# Nanobody design against a Bacillota Gfo/Idh/MocA-like oxidoreductase domain

The surface covered by this nanobody spans helices, strands and loops of a Gfo/Idh/MocA-like oxidoreductase N-terminal domain-containing protein from Bacillota. All structures and binding effects described here come from computation, and none is measured.

Target sequence: MINFGIIGAGNIANRFADSLSHFKDANLYAVACRGIEKAAAFQRKHPCQLIYDDYDELLSNKDIDIVYIAVPHGFHYLWISKALKKGKAVLCEKPATLNAEQMKSAK

Starting nanobody: QVQLQESGGGLVQAGGSLRLSCKASGITSNIIIVTWYRQAPGKERELVALIIGNVFPGTVDSVKGRFTISRDNVQNTVYLEMNNLKPEDTAVYYCNAFIGSSPDDYWGQGTQVTVSS

Co-folded model of the target and the binder:
Amino acid sequence: MINFGIIGAGNIANRFADSLSHFKDANLYAVACRGIEKAAAFQRKHPCQLIYDDYDELLSNKDIDIVYIAVPHGFHYLWISKALKKGKAVLCEKPATLNAEQMKSAK
Amino acid sequence: QVQLQESGGGLVQAGGSLRLSCKASGITSNIIIVTWYRQAPGKERELVALIIGNVFPGTVDSVKGRFTISRDNVQNTVYLEMNNLKPEDTAVYYCNAFIGSSPDDYWGQGTQVTVSS
């Protein structure tokens, strides 16, 4: 079982959650948004165990293996760096400049 | 414009192997989620495998251990390696790409896989 966390709740996050629902060995574990009401709405649409309004709290959850980061472009490197320091594998919608660093952390 | 082209289908005896390719062209942004579907005659299209970035390759239970999905970012190609093929794997196989900047998915035209007993 692989536990996924999502940071952000945009169009790609919804599609990502839909895709995961087809696989028994993938679990949408948690989602974090800049507002608990937005996270709750996402949870009603895409069932998951936990919701957060604090990205650092999601990243501190030891049961999460992979984090999909869908934050605004100017914050990508901040949240990718934090996720990698917490031992998470990272999936990001703009991976071109991050592929080498992500491969280092995926072991 | 983004276009997907499947190849590698054909006729094979049960127990045989095929490698399907989904080559993407016209890409102006990253393909984030690539999914293989299949549709047998008289049945609904069903998801078979997906790959999310380079992080999560997944297959459904019915093909787990027999099918493997992988991605070559240099070639912009996703592969579906199908081993130990069974007659029930007979279908048209389609690749699908979801790119977060687009409201719609992109679909290939499909490639026929026929497994004889």

Numbering runs sequentially along each chain, without an antibody scheme. Each candidate makes substitutions in the template, the best nanobody so far, and they carry forward only if the candidate replaces it.

## 1. Positions 33 and 55

The first candidate changes I to M at position 33 in CDR1 and V to L at position 55 in CDR2. The starting nanobody has no reliable pose, so the old contacts are unknown.

In terms of predicted binding, the pair is an improvement and becomes the template. M33 rests against target F16 and S19, and L55 against target I66, A89 and L91. Longer nonpolar side chains plausibly reach these surfaces better, though neither earns separate credit.

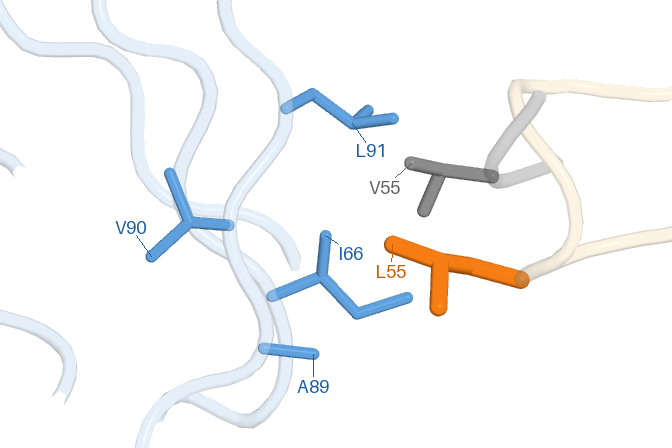
V to L at position 55 near target I66, A89 and L91, with the old side chain gray, the new one orange and target residues blue. Each close-up shows one of several predicted models, with close polar atoms joined by dashes; a bond that most other predictions lack is treated as absent in the text.

## 2. Positions 53 and 56

CDR2 takes G to I at position 53 and F to L at position 56. G53 grazes target L91, while F56 lies against target I2, F4, F23, D25 and A26.

The model says these substitutions weaken the interface, and no dependable pose emerges. Leucine may cover less surface than the ring, or branched isoleucine may strain the loop.

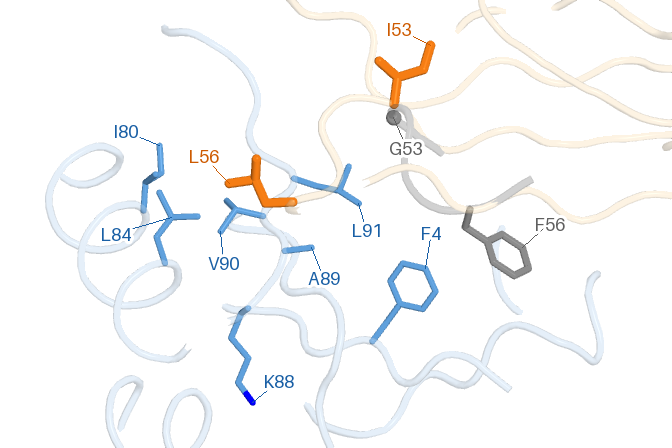
G to I at position 53 and F to L at position 56, overlaid on the template pose near target F4, A89 and L91.

## 3. Positions 55 and 56

Here CDR2 has L to S at position 55 and F to Y at position 56. L55 contacts target I66, A89 and L91, and F56 the patch around target I2 and F4.

Following these substitutions, the nanobody is expected to bind far less tightly, with no settled pose. Both bring hydroxyls to largely nonpolar surfaces, where burying them is probably costly.

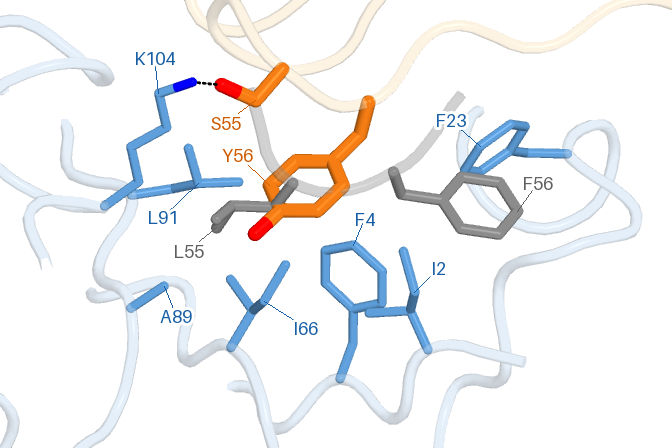
L to S at position 55 and F to Y at position 56 near target I2, F4, I66 and L91.

## 4. Positions 55 and 59

This candidate makes L to K at position 55 and T to L at position 59, both in CDR2. L55 sits on target I66, A89 and L91, while T59 brushes target F23.

For predicted binding, this is a large step backward, and the pose becomes uncertain. A charge on hydrophobic strands is a likely cause, although L59 may contribute.

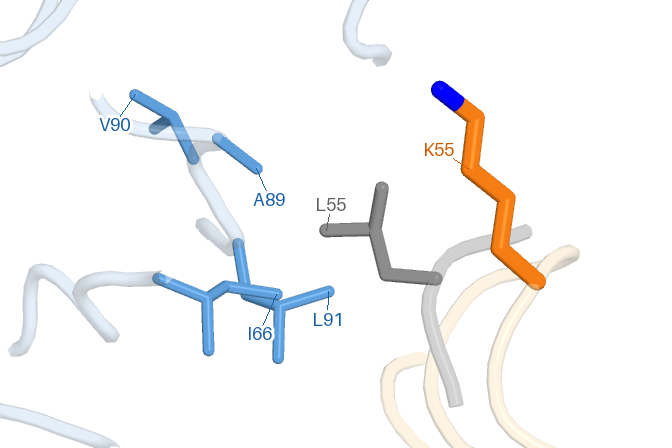
L to K at position 55 beside target I66, A89 and L91.

## 5. Positions 58 and 99

The substitutions are G to N at position 58 in CDR2 and I to T at position 99 in CDR3. The old residues lightly touch target F23 and E93, respectively.

The model finds a much weaker interface and no reliable pose. Such marginal contacts explain little, but glycine may permit a backbone shape that CDR2 needs.

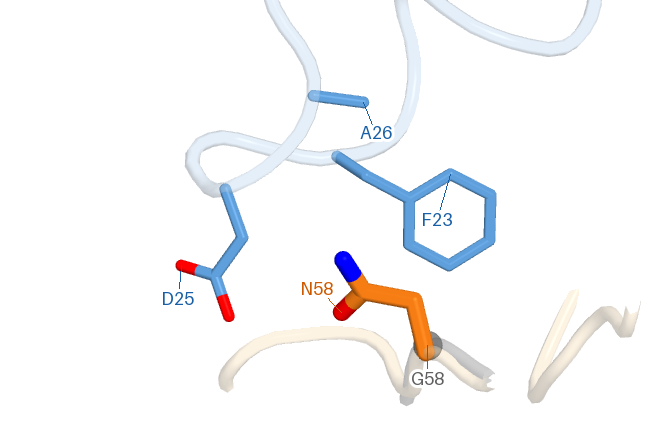
G to N at position 58 near target F23, D25 and A26.

## 6. Positions 28 and 100

CDR1 takes T to G at position 28, and CDR3 takes G to D at position 100. T28 has no persistent target contact, while G100 skims target I12 and E93.

With these substitutions, the nanobody is predicted to bind less tightly, and its placement is unresolved. Aspartate could repel target E93, or the added glycine could loosen CDR1.

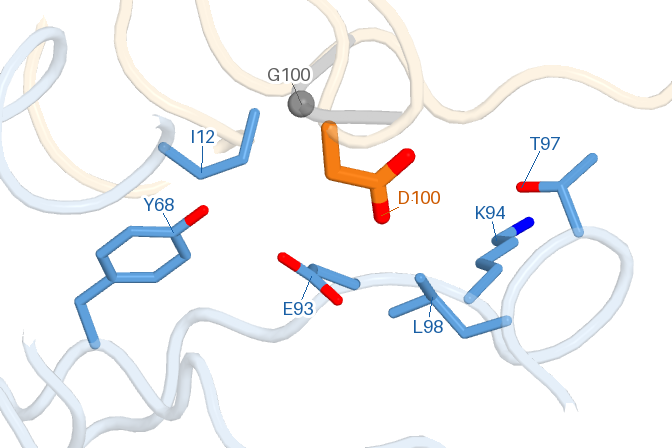
G to D at position 100 near target I12, Y68 and E93.

## 7. Positions 30 and 99

This candidate combines N to T at position 30 in CDR1 with I to T at position 99. N30 hydrogen-bonds to the target C92 backbone, and I99 grazes target E93.

Predicted binding shows neither a gain nor a loss, so the template stays. T30 hydrogen-bonds to the backbone of target E93 and K94, perhaps offsetting the lost contact between binder S29 and target E93. T99 still grazes that glutamate, and its tolerance here casts suspicion on N58 in candidate 5.

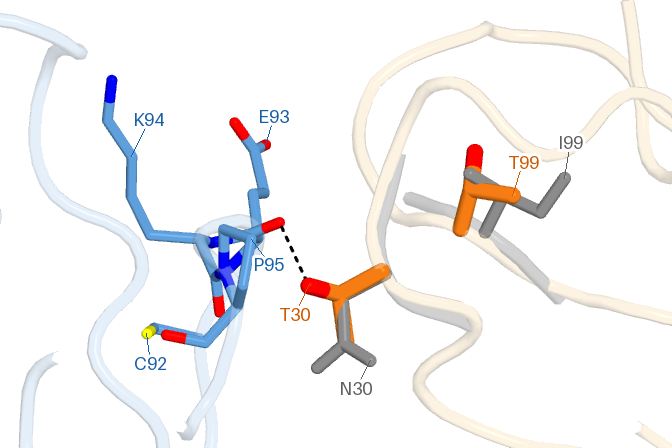
N to T at position 30 and I to T at position 99 near target C92, E93 and K94.

## 8. Positions 29 and 53

CDR1 takes S to Y at position 29, and CDR2 takes G to R at position 53. S29 rests on target E93, while G53 only just reaches target L91.

The model says the pair strengthens the interface, making it the template. R53 lies against target L91, Y29 has no consistent contact, and binder N30 loses its bond to target C92. Arginine's long aliphatic stem may supply useful packing, but its effect is not isolated.

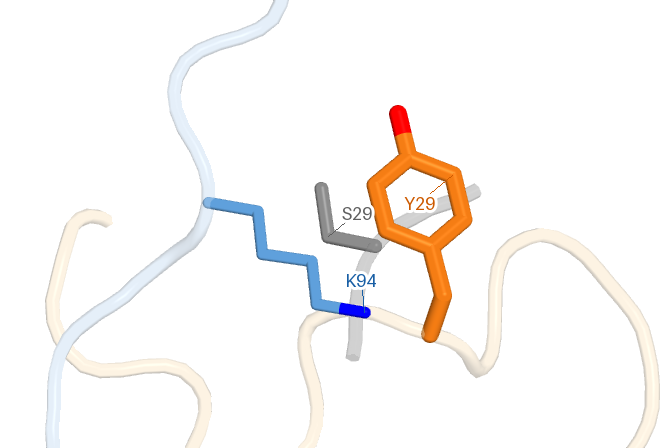
S to Y at position 29 near target K94, with the two designs superimposed.

## 9. Positions 52 and 58

CDR2 has I to L at position 52 and G to S at position 58. I52 contacts target F4, F16 and L91, and G58 brushes target F23.

Following these substitutions, the nanobody is expected to bind much less tightly, without a dependable pose. Leucine preserves the hydrophobic character, so losing the glycine again seems the likelier problem.

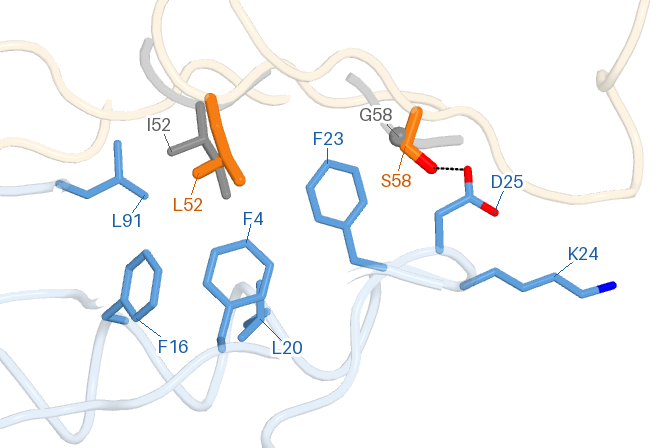
I to L at position 52 and G to S at position 58 near target F4, F16, F23 and L91.

## 10. Positions 52 and 57

This candidate pairs I to L at position 52 with P to T at position 57, also in CDR2. I52 sits against target F4, F16 and L91, while P57 makes no lasting contact.

In terms of predicted binding, this is a large improvement and the new template. L52 keeps the same partners, and T57 has no steady ones. Binder N30 gains a hydrogen bond to target E93, and binder L47 and L50 reach target S19, while binder F98 leaves target F16. Removing proline or moving the side-chain branch may let CDR2 settle better. The result also points toward S58 as the trouble in candidate 9.

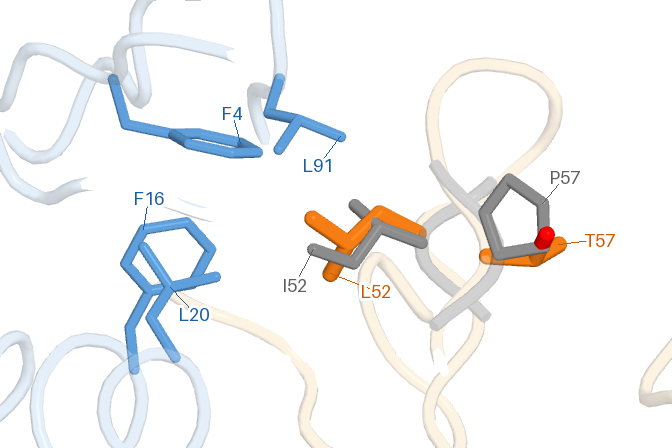
I to L at position 52 and P to T at position 57, with target F4, F16, L20 and L91.

## 11. Positions 58 and 99

The substitutions are G to K at position 58 and I to L at position 99. G58 skims target F23, and I99 now rests on target E93.

The model sees a greatly weakened interface with no clear pose. Asparagine, serine and lysine at 58 all accompany large losses, suggesting a need for glycine, though each comes with another substitution.

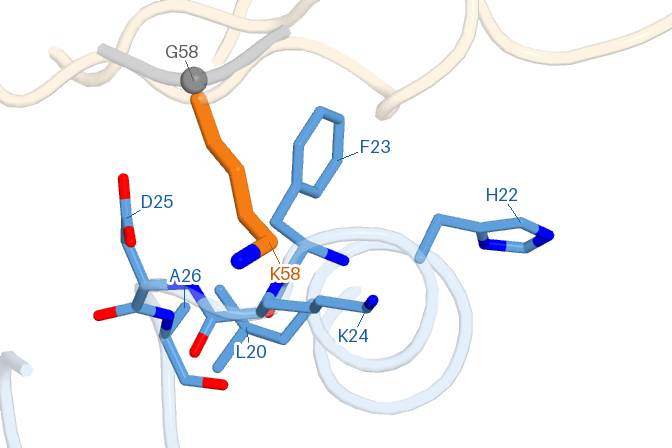
G to K at position 58, overlaid on the template pose near target H22, F23 and K24.

## 12. Positions 30 and 103

CDR1 takes N to G at position 30, and CDR3 takes P to A at position 103. N30 lies against target E93 and hydrogen-bonds to it, while P103 grazes target I12.

After these substitutions, the nanobody is predicted to bind about as tightly as the template, which stays. G30 scarcely touches target E93, and A103 has no stable contact. Binder I32 moves against that glutamate, perhaps compensating for the missing bond.

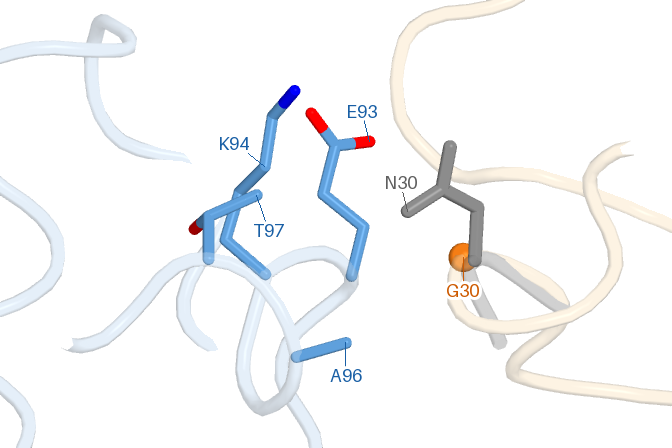
N to G at position 30 near target E93 and K94.

## 13. Positions 50 and 59

CDR2 has L to Y at position 50 and T to L at position 59. L50 contacts target S19 and F23, and T59 brushes target F23.

For predicted binding, this is a major step backward. The pose shifts, with Y50 keeping only target F23 and L59 making no steady contact. Binder I32 leaves target Y68 and binder M33 leaves target F16, despite new CDR3 contacts. The bulkier residues may force a poorer fit.

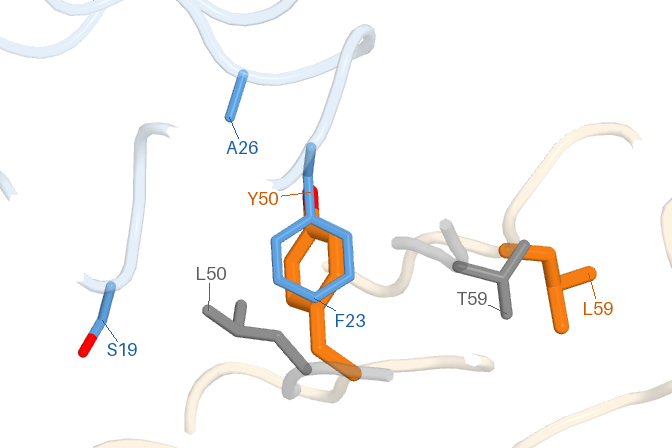
L to Y at position 50 and T to L at position 59 near target S19, F23 and A26.

## 14. Positions 52 and 98

This candidate makes L to S at position 52 and F to N at position 98 in CDR3. L52 contacts target F4, F16 and L91, while F98 covers target I12 and R15.

The model says the interface weakens sharply, leaving no reliable pose. Smaller polar residues probably give up hydrophobic burial at both sites.

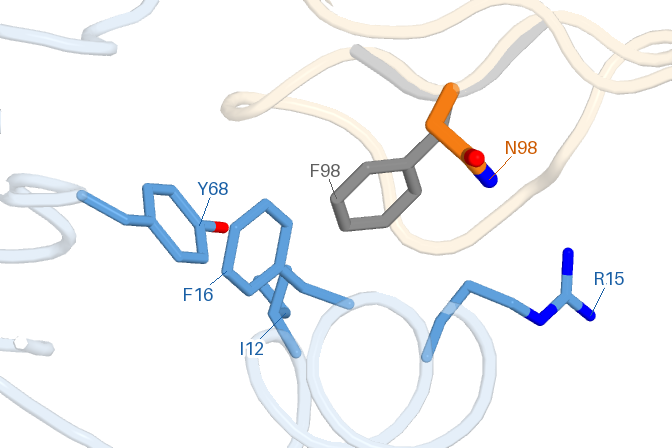
F to N at position 98, overlaid on the template pose near target I12, R15 and F16.

## 15. Positions 56 and 105

CDR2 takes F to I at position 56, and CDR3 takes D to N at position 105. F56 lies on target I2, F4, D25 and A26, and D105 forms a salt bridge with target R15.

Following these substitutions, the nanobody is expected to bind far less tightly, and the pose is uncertain. Losing the ring, the charge or both could account for this.

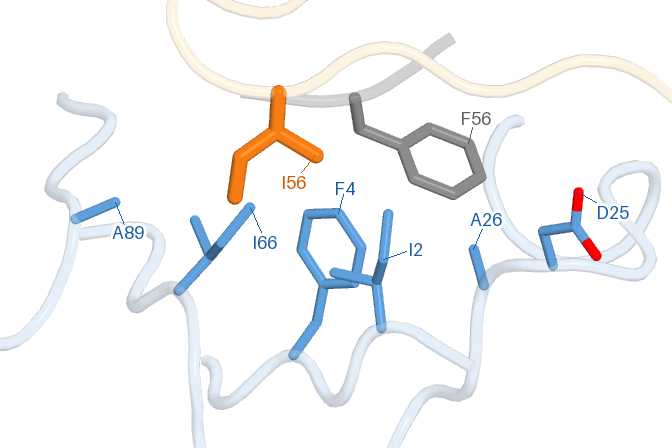
F to I at position 56 near target I2, F4, D25 and A26.

## 16. Positions 30 and 103

The substitutions are N to K at position 30 and P to M at position 103. N30 hydrogen-bonds to target E93, and P103 lightly touches target I12.

In predicted binding, the pair is level with the template and is not kept. K30 rests on target E93 without the hydrogen bond, and M103 reaches target N11 and I12. Both positions appear permissive.

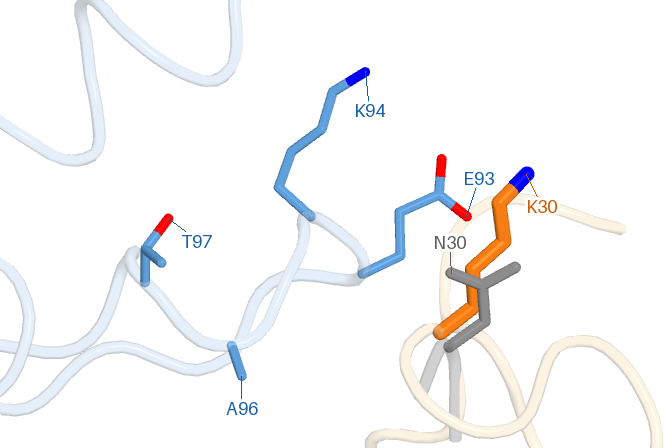
N to K at position 30 near target E93 and K94.

## 17. Positions 33 and 59

This candidate has M to Q at position 33 and T to V at position 59. M33 contacts target F16 and S19, while T59 grazes target F23.

The model finds the interface much weakened. Q33 hydrogen-bonds to target S19 but leaves F16, and V59 still grazes target F23. Binder L47 and L50 lose target S19, and binder V60 loses target F23. The new bond may poorly repay the lost packing, or the T59 hydroxyl may support the loop.

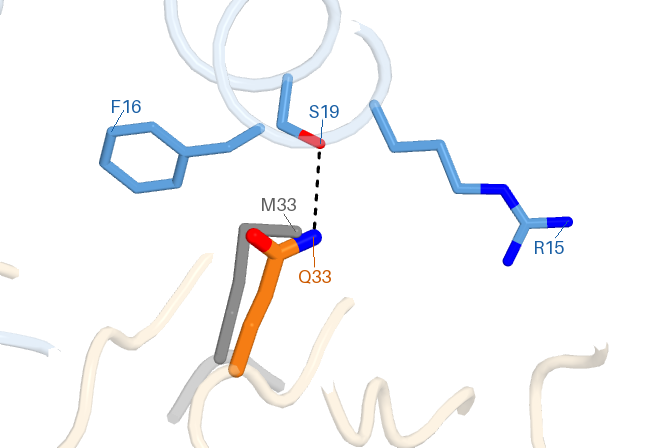
M to Q at position 33 beside target R15, F16 and S19.

## 18. Positions 50 and 59

CDR2 takes L to Y at position 50 and T to E at position 59. L50 spans target S19 and F23, and T59 skims target F23.

With this pair, the nanobody is predicted to bind much less tightly. Y50 touches only target F23, and E59 has no persistent partner. Framework residues L47, V60 and D61 lose contacts with target S19, F23 and K24, respectively. Tyrosine may push this edge away, but every replacement of T59 also accompanies a large loss.

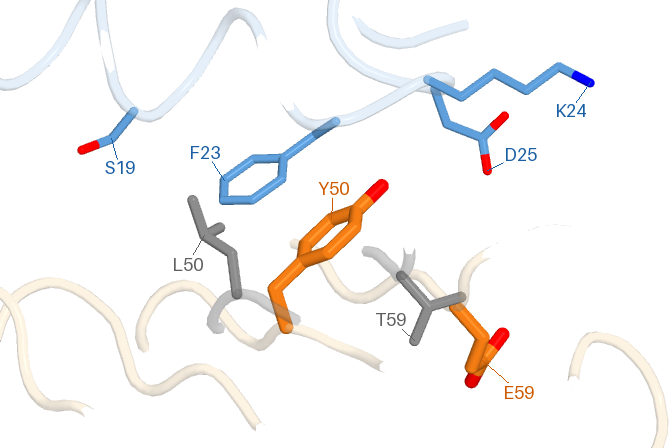
L to Y at position 50 and T to E at position 59 near target S19, F23 and K24.

## 19. Positions 30 and 105

The substitutions are N to W at position 30 and D to N at position 105. N30 hydrogen-bonds to target E93, and D105 pairs with the charge of target R15.

In terms of predicted binding, this is a step backward. W30 lies against target K94 and A96, while N105 keeps only a hydrogen bond to target R15. Binder M33 loses target F16, and binder G100 its backbone bond to target Y68. Since position 30 tolerates other residues, the lost salt bridge is a plausible cause, though tryptophan's bulk may also matter.

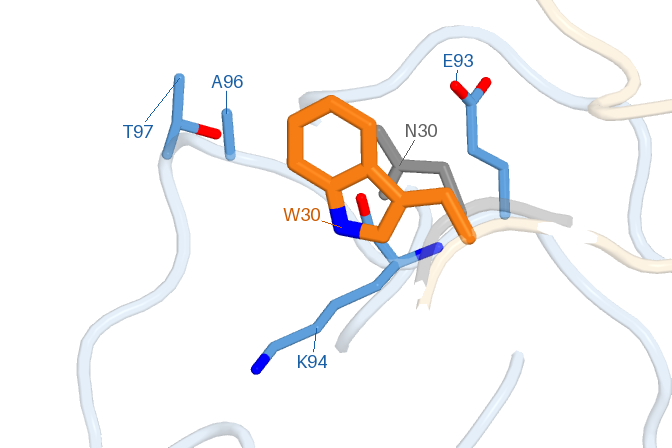
N to W at position 30 near target E93, K94 and A96.

## The resulting design

Candidate 10 is the best overall, carrying Y29, M33, L52, R53, L55 and T57. Its modelled interface is confident, and its predicted binding is far better than that of the starting nanobody.

Final sequence: QVQLQESGGGLVQAGGSLRLSCKASGITYNIIMVTWYRQAPGKERELVALILRNLFTGTVDSVKGRFTISRDNVQNTVYLEMNNLKPEDTAVYYCNAFIGSSPDDYWGQGTQVTVSS

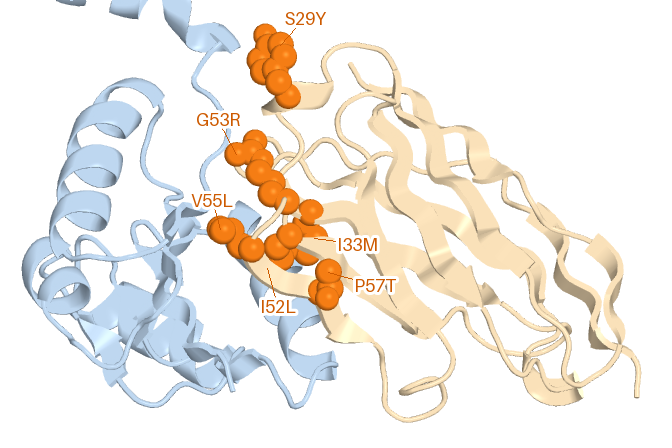
The final complex, with the target pale blue, the nanobody pale orange and side chains that differ from the start as orange spheres.

## What this target wants

The predictions favor a hydrophobic core, although paired substitutions leave individual contributions uncertain. Binder L52, L55 and F56 cover the strand surface formed by target I2, F4, I66, A89 and L91. Binder M33 and L50 supply flexible nonpolar side chains along target F16, S19 and F23, and binder F98 lays a ring over target I12 and R15.

Around that core, the models favor an acid at binder position 105 opposite target R15. They also keep binder R53, which in the final pose contacts target L91 and hydrogen-bonds to the C92 backbone. Binder G58 and T59 are worth preserving despite their slight contacts, possibly for loop shape, while positions 30 and 103 allow more variety.

The predictions argue against polar or charged residues at binder positions 33, 52, 55 and 98, replacing the phenylalanine at 56, tyrosine at 50, and an acid at 100 near target E93.